Designing an antibody Fv against the acetylase RimI

The site on ribosomal protein S18 acetylase RimI from Cohaesibacter posed a problem of mixed chemistry. Its helices and neighbouring loops set aliphatic and aromatic side chains among acidic and basic ones, so an antibody had to cover greasy surface while accommodating the charges beside it. All structures and outcomes here came from computer prediction, and none was confirmed by experiment.

Target sequence: MSYRLRSATLSDFEALVHLSVLSFSSGLSGAYAPDLIEQSVPFISQVSKPLIQSGQLYVAEADDDLLVGAGGWSRDYHGLPSVAGVGHIRQFVVHPDWMRHGIGRALFDRCLNAAPDIVQFDCQASLSGMSFYHSLGFEAVCEDEVELPNGIIFPTYLMRYCRPADR

Starting Fv: VH: QVQLQQSGAELVRPGTSVKMSCKAAGYPFDVLFMGWIKQRPGHGLEWIGDIYPNFRLANYNEKFKVKATLTADTSSVTAYMQLSSLTSEDSAIYYCTRGLINIFQYWGQGTLVTVSA VL: DIVMTQSPSSLAMSVGQKVTLSCKSSQSLYNSLSDDDSVAWYQQKPGQSPKMLVYFVDLRHSGVPDRFIGSGSGTDFTLTISSVQAEDLADYFCQQLFWTPTTFGAGTKLELK

In silico complex, binder last:
Amino acid sequence: MSYRLRSATLSDFEALVHLSVLSFSSGLSGAYAPDLIEQSVPFISQVSKPLIQSGQLYVAEADDDLLVGAGGWSRDYHGLPSVAGVGHIRQFVVHPDWMRHGIGRALFDRCLNAAPDIVQFDCQASLSGMSFYHSLGFEAVCEDEVELPNGIIFPTYLMRYCRPADR
Amino acid sequence: QVQLQQSGAELVRPGTSVKMSCKAAGYPFDVLFMGWIKQRPGHGLEWIGDIYPNFRLANYNEKFKVKATLTADTSSVTAYMQLSSLTSEDSAIYYCTRGLINIFQYWGQGTLVTVSA
Amino acid sequence: DIVMTQSPSSLAMSVGQKVTLSCKSSQSLYNSLSDDDSVAWYQQKPGQSPKMLVYFVDLRHSGVPDRFIGSGSGTDFTLTISSVQAEDLADYFCQQLFWTPTTFGAGTKLELK
Repeated sequence: MSYRLRSATLSDFEALVHLSVLSFSSGLSGAYAPDLIEQSVPFISQVSKPLIQSGQLYVAEADDDLLVGAGGWSRDYHGLPSVAGVGHIRQFVVHPDWMRHGIGRALFDRCLNAAPDIVQFDCQASLSGMSFYHSLGFEAVCEDEVELPNGIIFPTYLMRYCRPADR
Repeated sequence: QVQLQQSGAELVRPGTSVKMSCKAAGYPFDVLFMGWIKQRPGHGLEWIGDIYPNFRLANYNEKFKVKATLTADTSSVTAYMQLSSLTSEDSAIYYCTRGLINIFQYWGQGTLVTVSA
Repeated sequence: DIVMTQSPSSLAMSVGQKVTLSCKSSQSLYNSLSDDDSVAWYQQKPGQSPKMLVYFVDLRHSGVPDRFIGSGSGTDFTLTISSVQAEDLADYFCQQLFWTPTTFGAGTKLELK
């Protein structure tokens, strides 16, 4: 069971959407009611074409070109002006059958290595994803939410990673 | 190759119900939704709703929420739509579709429903 | 509901000509979840089911010829056929795919002269 990391390309777009739907459909159980999951998955599974084009969305690819994970980062967030030294974790998902293989860690390390000038990463985490981000060294900041275009409120949590200070 | 095979044409009377089917083949009946689209001359394409098979729950266009009932049977890889209290406004071609996040990648051949006295 | 207005309603063209089909939405189709505009285009030949051509403005679906070019942003979107072929005779529909309910334009009929 091996995988390799690479930057996503636009040819990955449909596979990334499929991976995102698969990950959220199974991974949100236990943290959200089934009806909320079904009503939210089409919207929260969106994949950013600009993020792919930036080269800052990475994928984990297993044998037979199966995408088993994805995740990236950006300086901007929701059209807001960027803040020097602050980055945003974007579109992290792991294939349900490939969890606990270190994929999420590997993807995050790739983001850290690509962005040495970023000292703080923020993430709007799903409630089911909080334990994963805690394991990476993120800390919970405050409750948050996403208002979806069908009027549904999807609860999240703002989480934050700060690079360790040098001596 | 994804294939969506829909049930045959229906000639039905006003006030009755009709149930049509859409059987999927050549692709896993997994995370892809099964959606339904109505087409009438002069009214274009209208989204009725969709169902994600794993949840057995449907999302509806509010316009059709009373008219249509969507179900699925994962063991036979088949989605169903029932239309109730039929009127002449329900005479249309009904397509099943399959895809991701409102992107309708695959379409069945359509089921023609004709409602006449 | 978001209204998708297509123009022209019909168009007659000769093989080899460039065709531009317009689709205008009643509100911006930019969505912050994908940082992208949420428009798709479909082709329906006579007697057939619709087929997807382009999604998310300009991504061509597998097997769609390079002559089909999507573009636009905000409320104004186009599908361009750079050199019309005989097999391109069809109705063309745009769709906004993010806001509930997803909605389609009334279509543009492309005919040969």

Heavy and light chain residues carry the prefixes H: and L:, and target residues carry none. Numbering is sequential along each chain and follows no antibody scheme. Each candidate was built on the incumbent, the best design at that point, and compared with it.

The sequence containing L:p.Leu33Tyr, L:p.Asp35Thr and L:p.Asp58Asn was predicted to bind far more loosely. In the starting design, L:Leu33 of CDR-L1 lay against Phe43 and Gln46, L:Asp35 formed a salt bridge with Arg90, and L:Asp58 of CDR-L2 formed one with Lys49. The candidate could not be placed reliably on the target. Neutralising both carboxylates may have been costly, but the bulkier tyrosine could also have been responsible.

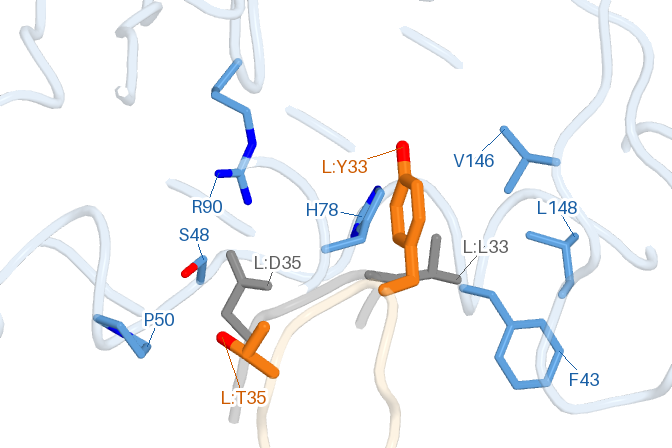
L:p.Leu33Tyr and L:p.Asp35Thr near Phe43, His78 and Arg90, with old side chains in gray, new ones in orange and target residues in blue. In every panel, a dashed line is a polar contact in that particular model; the text goes by what most predictions agree on, which may be fewer bonds.

Computed for L:p.Val57Phe was much weaker binding. This CDR-L2 valine had only grazed Lys49, and the phenylalanine version yielded no trustworthy complex. The old contact explained little, though a large ring may have disturbed the loop, whose flanking L:Phe56 and L:Asp58 both engaged that lysine.

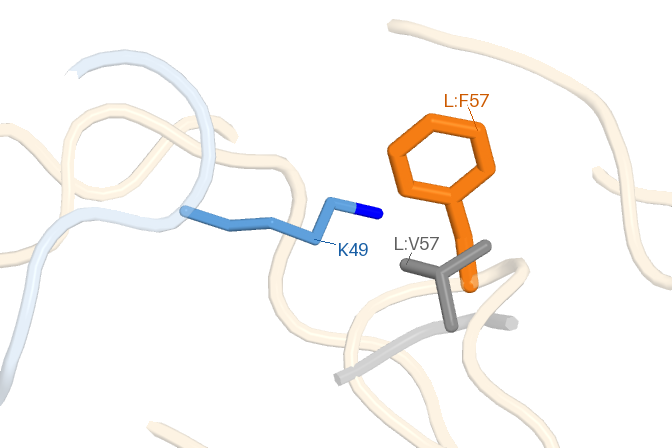
L:p.Val57Phe beside Lys49.

Swapped into the incumbent, L:p.Asp36Ile impaired predicted binding. The CDR-L1 aspartate had both rested against Lys49 and paired with its charge, whereas isoleucine kept only the packing. Neighbouring contacts rearranged, with L:Leu33 and L:Phe98 leaving Phe43. The likeliest reading was that nonpolar contact with the lysine could not replace the salt bridge.

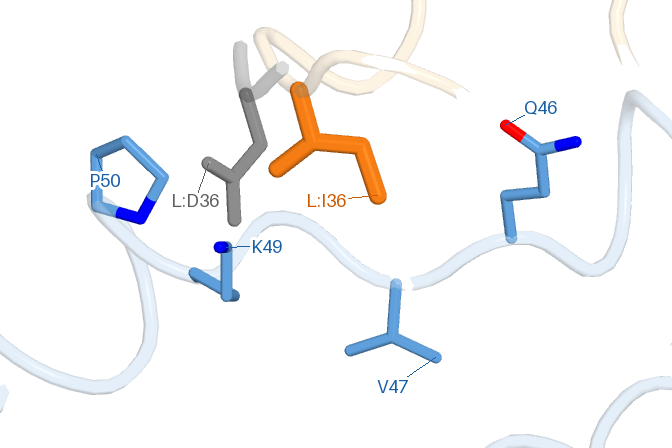
L:p.Asp36Ile with Gln46, Val47, Lys49 and Pro50.

The sequence containing H:p.Val31Asn was predicted to bind more tightly and became the incumbent. Valine in CDR-H1 had touched His18, Val21 and Leu22, while asparagine retained only Leu22. Elsewhere, H:Ile101 reached Ser45, and L:Asn31 settled against Phe43 and hydrogen-bonded to its backbone. Since the swapped residue itself lost contact, the benefit may have come from a small reseating of the Fv.

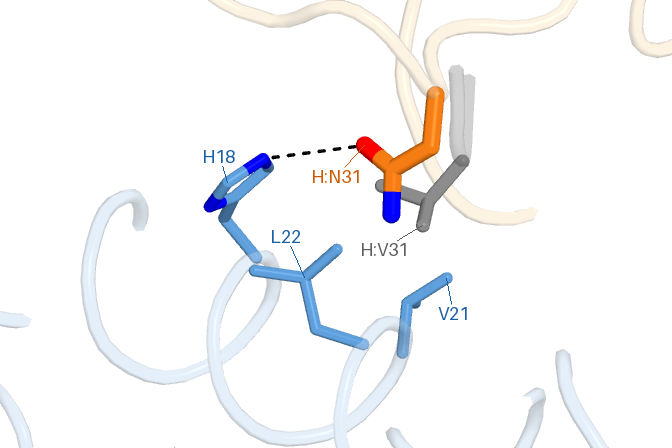
H:p.Val31Asn beside His18, Val21 and Leu22.

Computed for H:p.Ala58Thr, L:p.Ser34Thr and L:p.Phe98Tyr together was weaker binding. Neither residue at H:58, in CDR-H2, made lasting contact. In CDR-L1, L:Thr34 kept the backbone hydrogen bond to Ser48 and added packing on Val47, but lost serine's hydrogen bond to Gln46. In CDR-L3, L:Phe98 had covered Pro42, Phe43 and Gln46, whereas tyrosine lay against Pro149 instead. That displacement was a plausible cause, though the swaps were not separated.

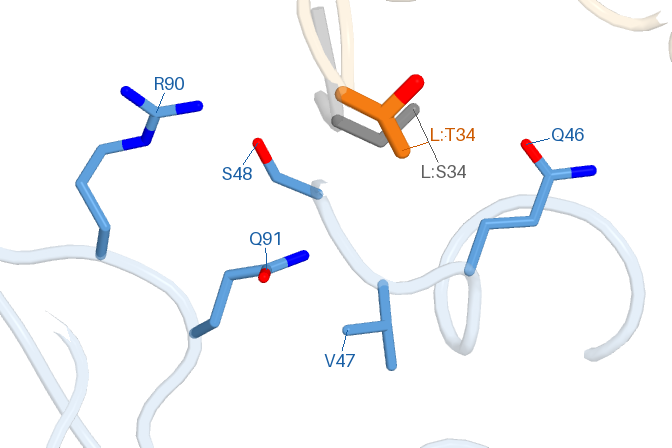
L:p.Ser34Thr with Gln46, Val47 and Ser48.

Applied to the incumbent, H:p.Phe29Val, H:p.Asn31Asp and L:p.Trp99Arg reduced predicted binding. H:Val29 still touched His18, and H:Asp31 traded Leu22 for Val21 and a hydrogen bond to His18. In CDR-L3, tryptophan had rested on Phe43 and Pro149, but arginine merely brushed the proline. The whole Fv shifted and H:Ile101 left Val17 and Ser45, so the new hydrogen bond apparently did not make up for the other changes.

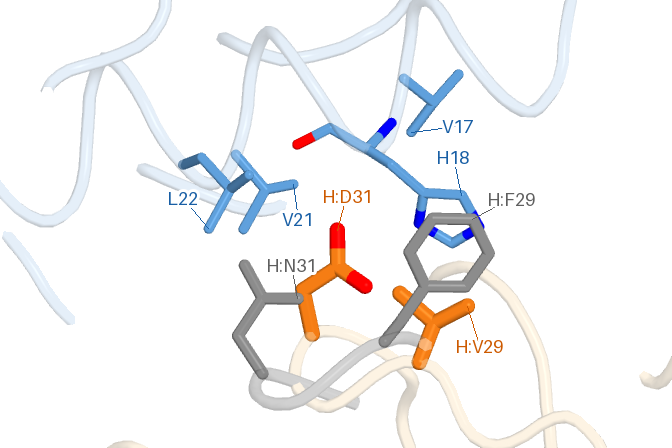
H:p.Asn31Asp and H:p.Phe29Val near His18, Val21 and Leu22.

The sequence containing L:p.Phe56Tyr, L:p.Asp58Gln and L:p.Trp99Leu was expected to bind far more loosely. No dependable pose emerged. The swaps added a hydroxyl to the ring that lay on Phe13 and Gln46, removed a charge partner of Lys49, and shrank the residue covering Phe43 and Pro149. As in the first candidate, loss of L:Asp58 accompanied a large decline, which suggested its importance without isolating it.

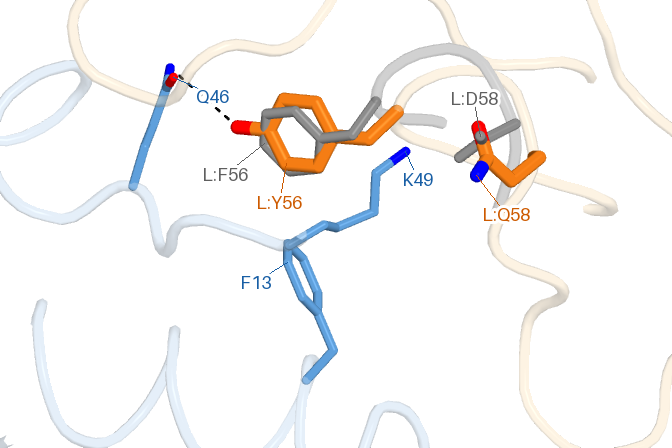
L:p.Phe56Tyr and L:p.Asp58Gln with Phe13, Gln46 and Lys49.

Computed for H:p.Phe33Tyr, H:p.Ile101Pro and L:p.Ser34Thr was tighter binding, and all three were carried forward. H:Phe33 in CDR-H1 had made no sustained contact, while tyrosine just reached Val21, Val41 and Pro42. Proline in CDR-H3 kept Pro42 and exchanged Val17 and Ser45 for Val21, and L:Thr34 again added Val47. H:Tyr52 and H:Phe55 also gained packing, although L:Asn31 lost its hold on Phe43. Better coverage around Val21 may have helped, but no single swap could be credited.

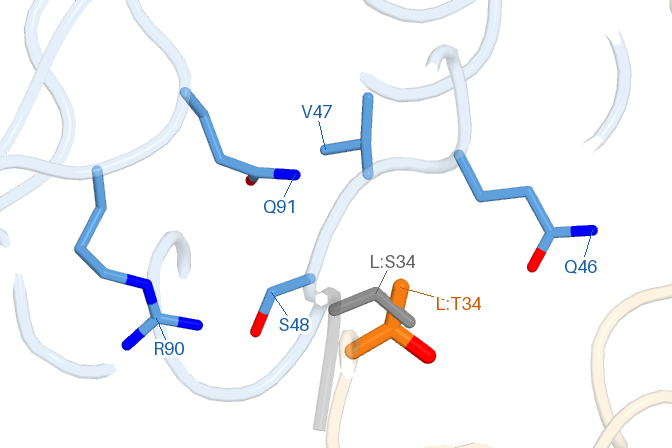
L:p.Ser34Thr beside Gln46, Val47 and Ser48.

Introduced together, H:p.Tyr52Phe, H:p.Leu100Asn and L:p.Asp36Glu severely impaired predicted binding. H:Tyr52 of CDR-H2 had covered Val21 and Ser25, H:Leu100 of CDR-H3 had lain along Glu14, Val17 and His18, and L:Asp36 had paired with Lys49. The new complex was too uncertain to interpret. A polar amide facing Val17 was one suspect, alongside the missing hydroxyl and the longer reach of glutamate.

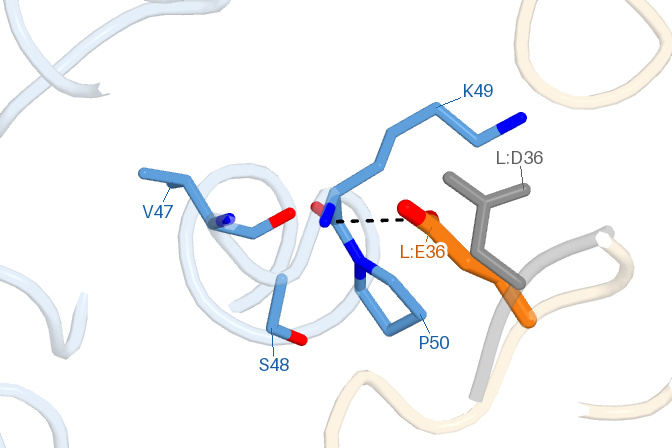
L:p.Asp36Glu with Val47, Ser48, Lys49 and Pro50.

The sequence containing H:p.Phe29His, H:p.Gln105Lys and L:p.Thr34Gln was predicted to bind much more loosely. H:His29 lost the contact that phenylalanine had made with His18. At the end of CDR-H3, lysine turned a hydrogen bond with Glu14 into a salt bridge, and L:Gln34 hydrogen-bonded to the backbone of Gln46 and Ser48. These contacts hardly explained so large a decline, and showed that added polar bonds did not guarantee a better prediction.

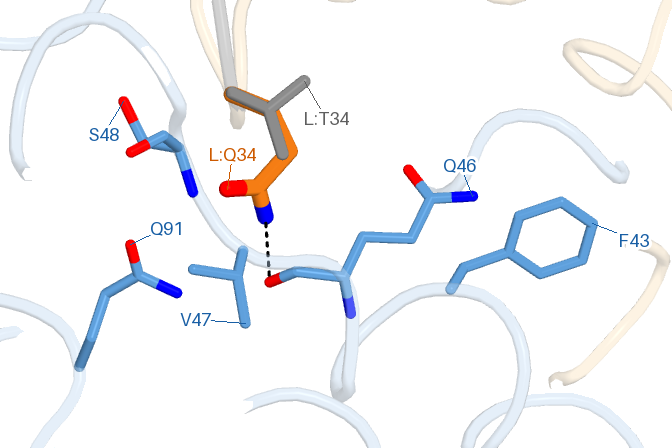
L:p.Thr34Gln with Phe43, Gln46, Val47 and Ser48.

Computed for L:p.Thr34Asn was essentially unaltered binding, so threonine stayed. Asparagine gave up packing on Val47 and formed a hydrogen bond to Gln46, while the backbone bond to Ser48 persisted. The position seemed to accept either compact polar residue, perhaps because that backbone bond did not depend on the side chain.

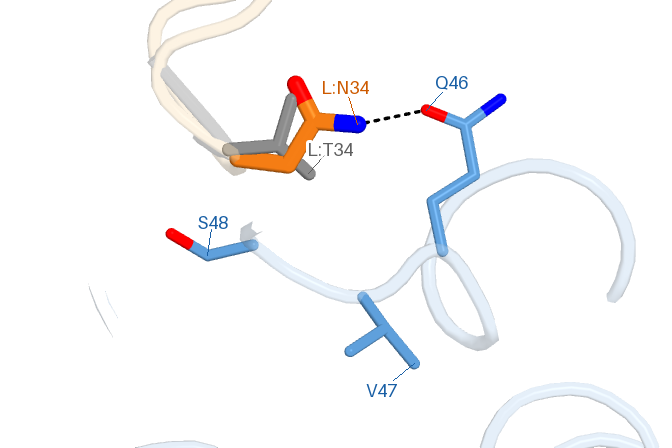
L:p.Thr34Asn beside Gln46, Val47 and Ser48.

Swapped into the incumbent, H:p.Gln105Tyr, L:p.Leu59Met and L:p.Phe98Val weakened predicted binding. Tyrosine preserved the hydrogen bond to Glu14, and methionine in CDR-L2 touched Leu10, Phe13 and Lys49 just as leucine had. L:Val98 lost an already faint contact with Phe43. The decline may have reflected indirect effects, since H:Leu100 left Glu14 and L:Trp99 left Pro149.

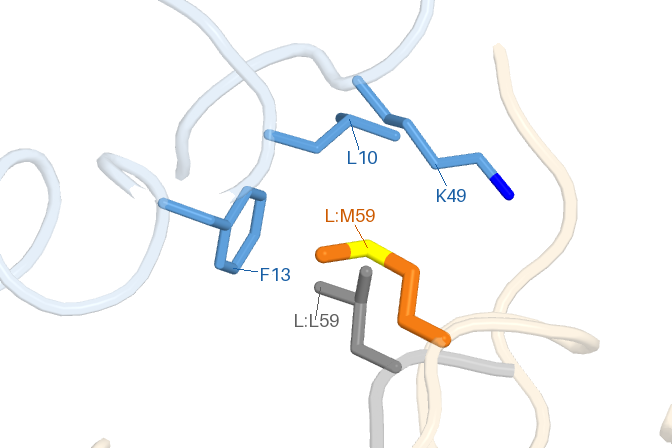
L:p.Leu59Met with Leu10, Phe13 and Lys49.

The sequence containing H:p.Tyr33Asp was predicted to bind more loosely. Tyrosine had skimmed Val21, Val41 and Pro42, whereas aspartate made no stable contact, and H:Phe55 also came off Val41. A short, charged side chain probably suited this nonpolar patch poorly, because carboxylates are costly to shield from water without a partner.

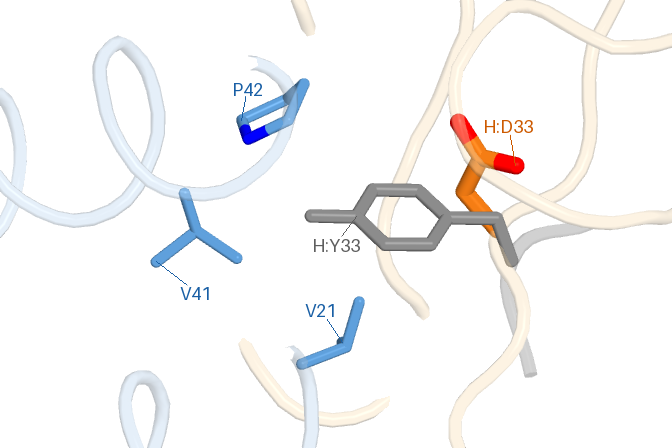
H:p.Tyr33Asp near Val21, Val41 and Pro42.

Computed for H:p.Leu100Ile was about the same binding, and leucine was retained. Isoleucine kept Val17 but lost Glu14 and His18, while H:Leu32 picked up His18 and H:Tyr33 settled on Val21. Aliphatic cover of Val17 appeared sufficient when neighbours could take up the slack.

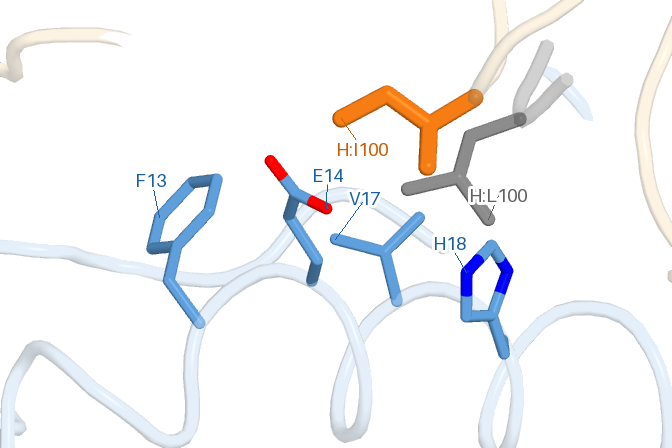
H:p.Leu100Ile with Phe13, Glu14, Val17 and His18.

Added to the incumbent, H:p.Leu57Met, H:p.Ala58Thr and L:p.Trp99Gln boosted predicted binding, and all were kept. In CDR-H2, leucine had scarcely reached Asp35 and Glu38, whereas the longer, flexible methionine lay against Glu38 and Val41. H:Thr58 brushed Glu38, H:Asn59 gained a hydrogen bond to its backbone, and H:Phe55 moved over to Leu22 and Ser26. L:Gln99 only grazed Pro149 and Asn150, where tryptophan had packed. A better seated CDR-H2 was thus the likelier source of the gain, though this was not tested separately.

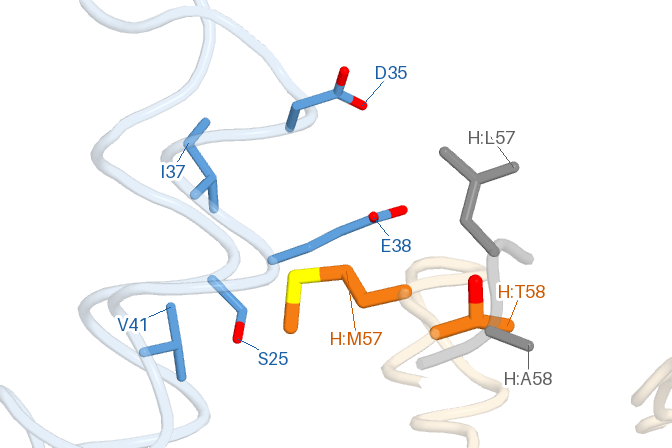
H:p.Leu57Met and H:p.Ala58Thr near Asp35, Glu38 and Val41.

The sequence containing H:p.Pro101Tyr, L:p.Leu33Phe and L:p.Phe98Tyr was expected to bind far more loosely. H:Tyr101 kept Pro42 but lost Val21. L:Leu33 had by then been resting on His78 and Val146, and phenylalanine moved to Ile44 while keeping the backbone bond to Arg90. L:Tyr98 remained as marginal as its predecessor, and H:Asn59 lost its bond to Glu38. Each swap added bulk, which may have prevented the loops from seating together.

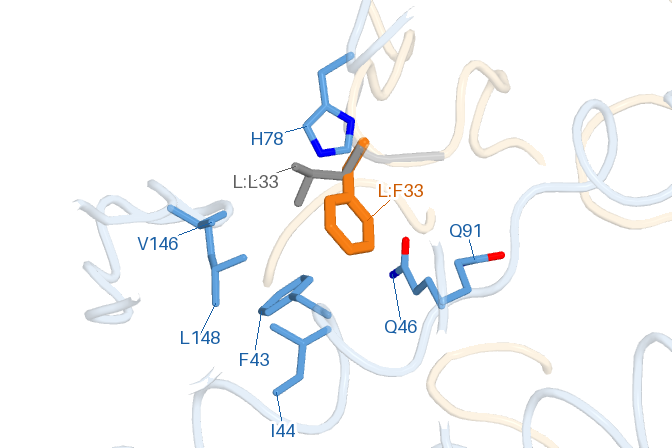
L:p.Leu33Phe with Ile44, His78 and Val146.

Computed for L:p.Thr100Tyr was little change in binding, and the swap was not adopted. Threonine in CDR-L3 had made a backbone hydrogen bond to Asn150, whereas tyrosine lay on Pro42 and Phe43. L:Asp35 also lost its close approach to the like charge of Asp76, while H:Phe55 left Leu22. Gains and losses seemed to cancel.

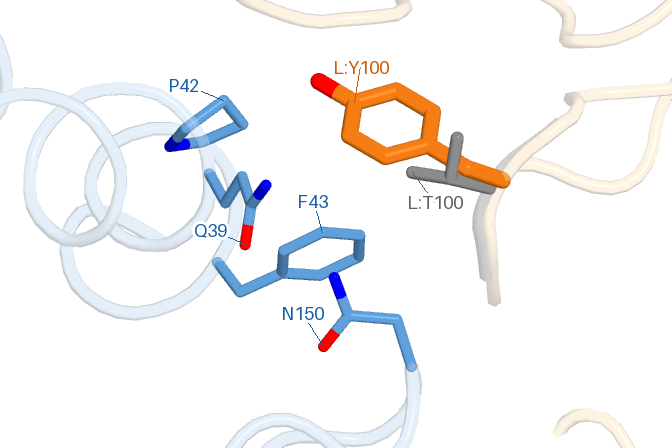
L:p.Thr100Tyr with Pro42, Phe43 and Asn150.

The best design overall was therefore the fifteenth candidate, carrying H:p.Val31Asn, H:p.Phe33Tyr, H:p.Leu57Met, H:p.Ala58Thr, H:p.Ile101Pro, L:p.Ser34Thr and L:p.Trp99Gln. It was predicted to bind far better than the start, with a confidently modelled interface.

Final Fv: VH: QVQLQQSGAELVRPGTSVKMSCKAAGYPFDNLYMGWIKQRPGHGLEWIGDIYPNFRMTNYNEKFKVKATLTADTSSVTAYMQLSSLTSEDSAIYYCTRGLPNIFQYWGQGTLVTVSA VL: DIVMTQSPSSLAMSVGQKVTLSCKSSQSLYNSLTDDDSVAWYQQKPGQSPKMLVYFVDLRHSGVPDRFIGSGSGTDFTLTISSVQAEDLADYFCQQLFQTPTTFGAGTKLELK

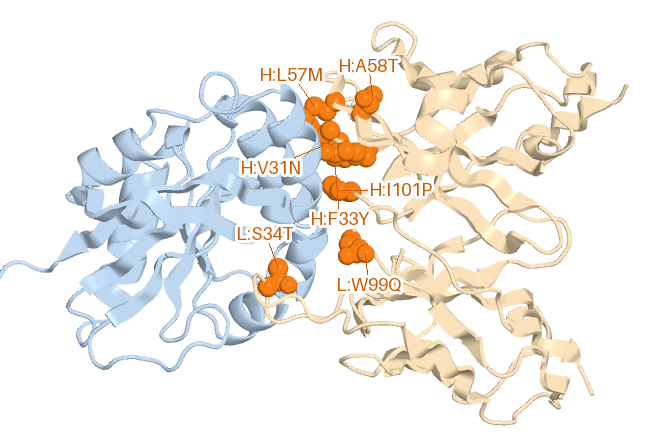
The final complex, with the target in pale blue, the binder in pale orange and side chains that differ from the start as orange spheres.

On the light chain, the predictions favored acidic partners for Lys49 at L:Asp36 and L:Asp58, with direct evidence only for the former. L:Phe56 and L:Leu59 supplied nonpolar cover for Phe13, L:Leu33 fitted against His78 and Val146, and threonine or asparagine suited L:34 beside Gln46 and Ser48. L:Asp35 ended up near Asp76, a possible repulsion left unresolved.

On the heavy chain, the predictions favored leucine or isoleucine at H:100 over Val17, and asparagine over valine at H:31. The preferred combination surrounded Val21 with H:Tyr33, H:Tyr52 and the compact H:Pro101, placed H:Phe55 on Leu22, Ser25 and Ser26, and extended H:Met57 to Glu38 and Val41. H:Gln105 and H:Asn59 provided hydrogen bonds to Glu14 and the Glu38 backbone.

The clearest things to avoid were a nonpolar replacement for L:Asp36, a carboxylate at H:33 and a bulky ring at L:57. Neutralising L:Asp58, putting an aromatic residue at L:33 or H:101, replacing H:Phe29 or L:Phe98, and making H:100 polar also accompanied weaker predicted binding, but only in combination with other swaps.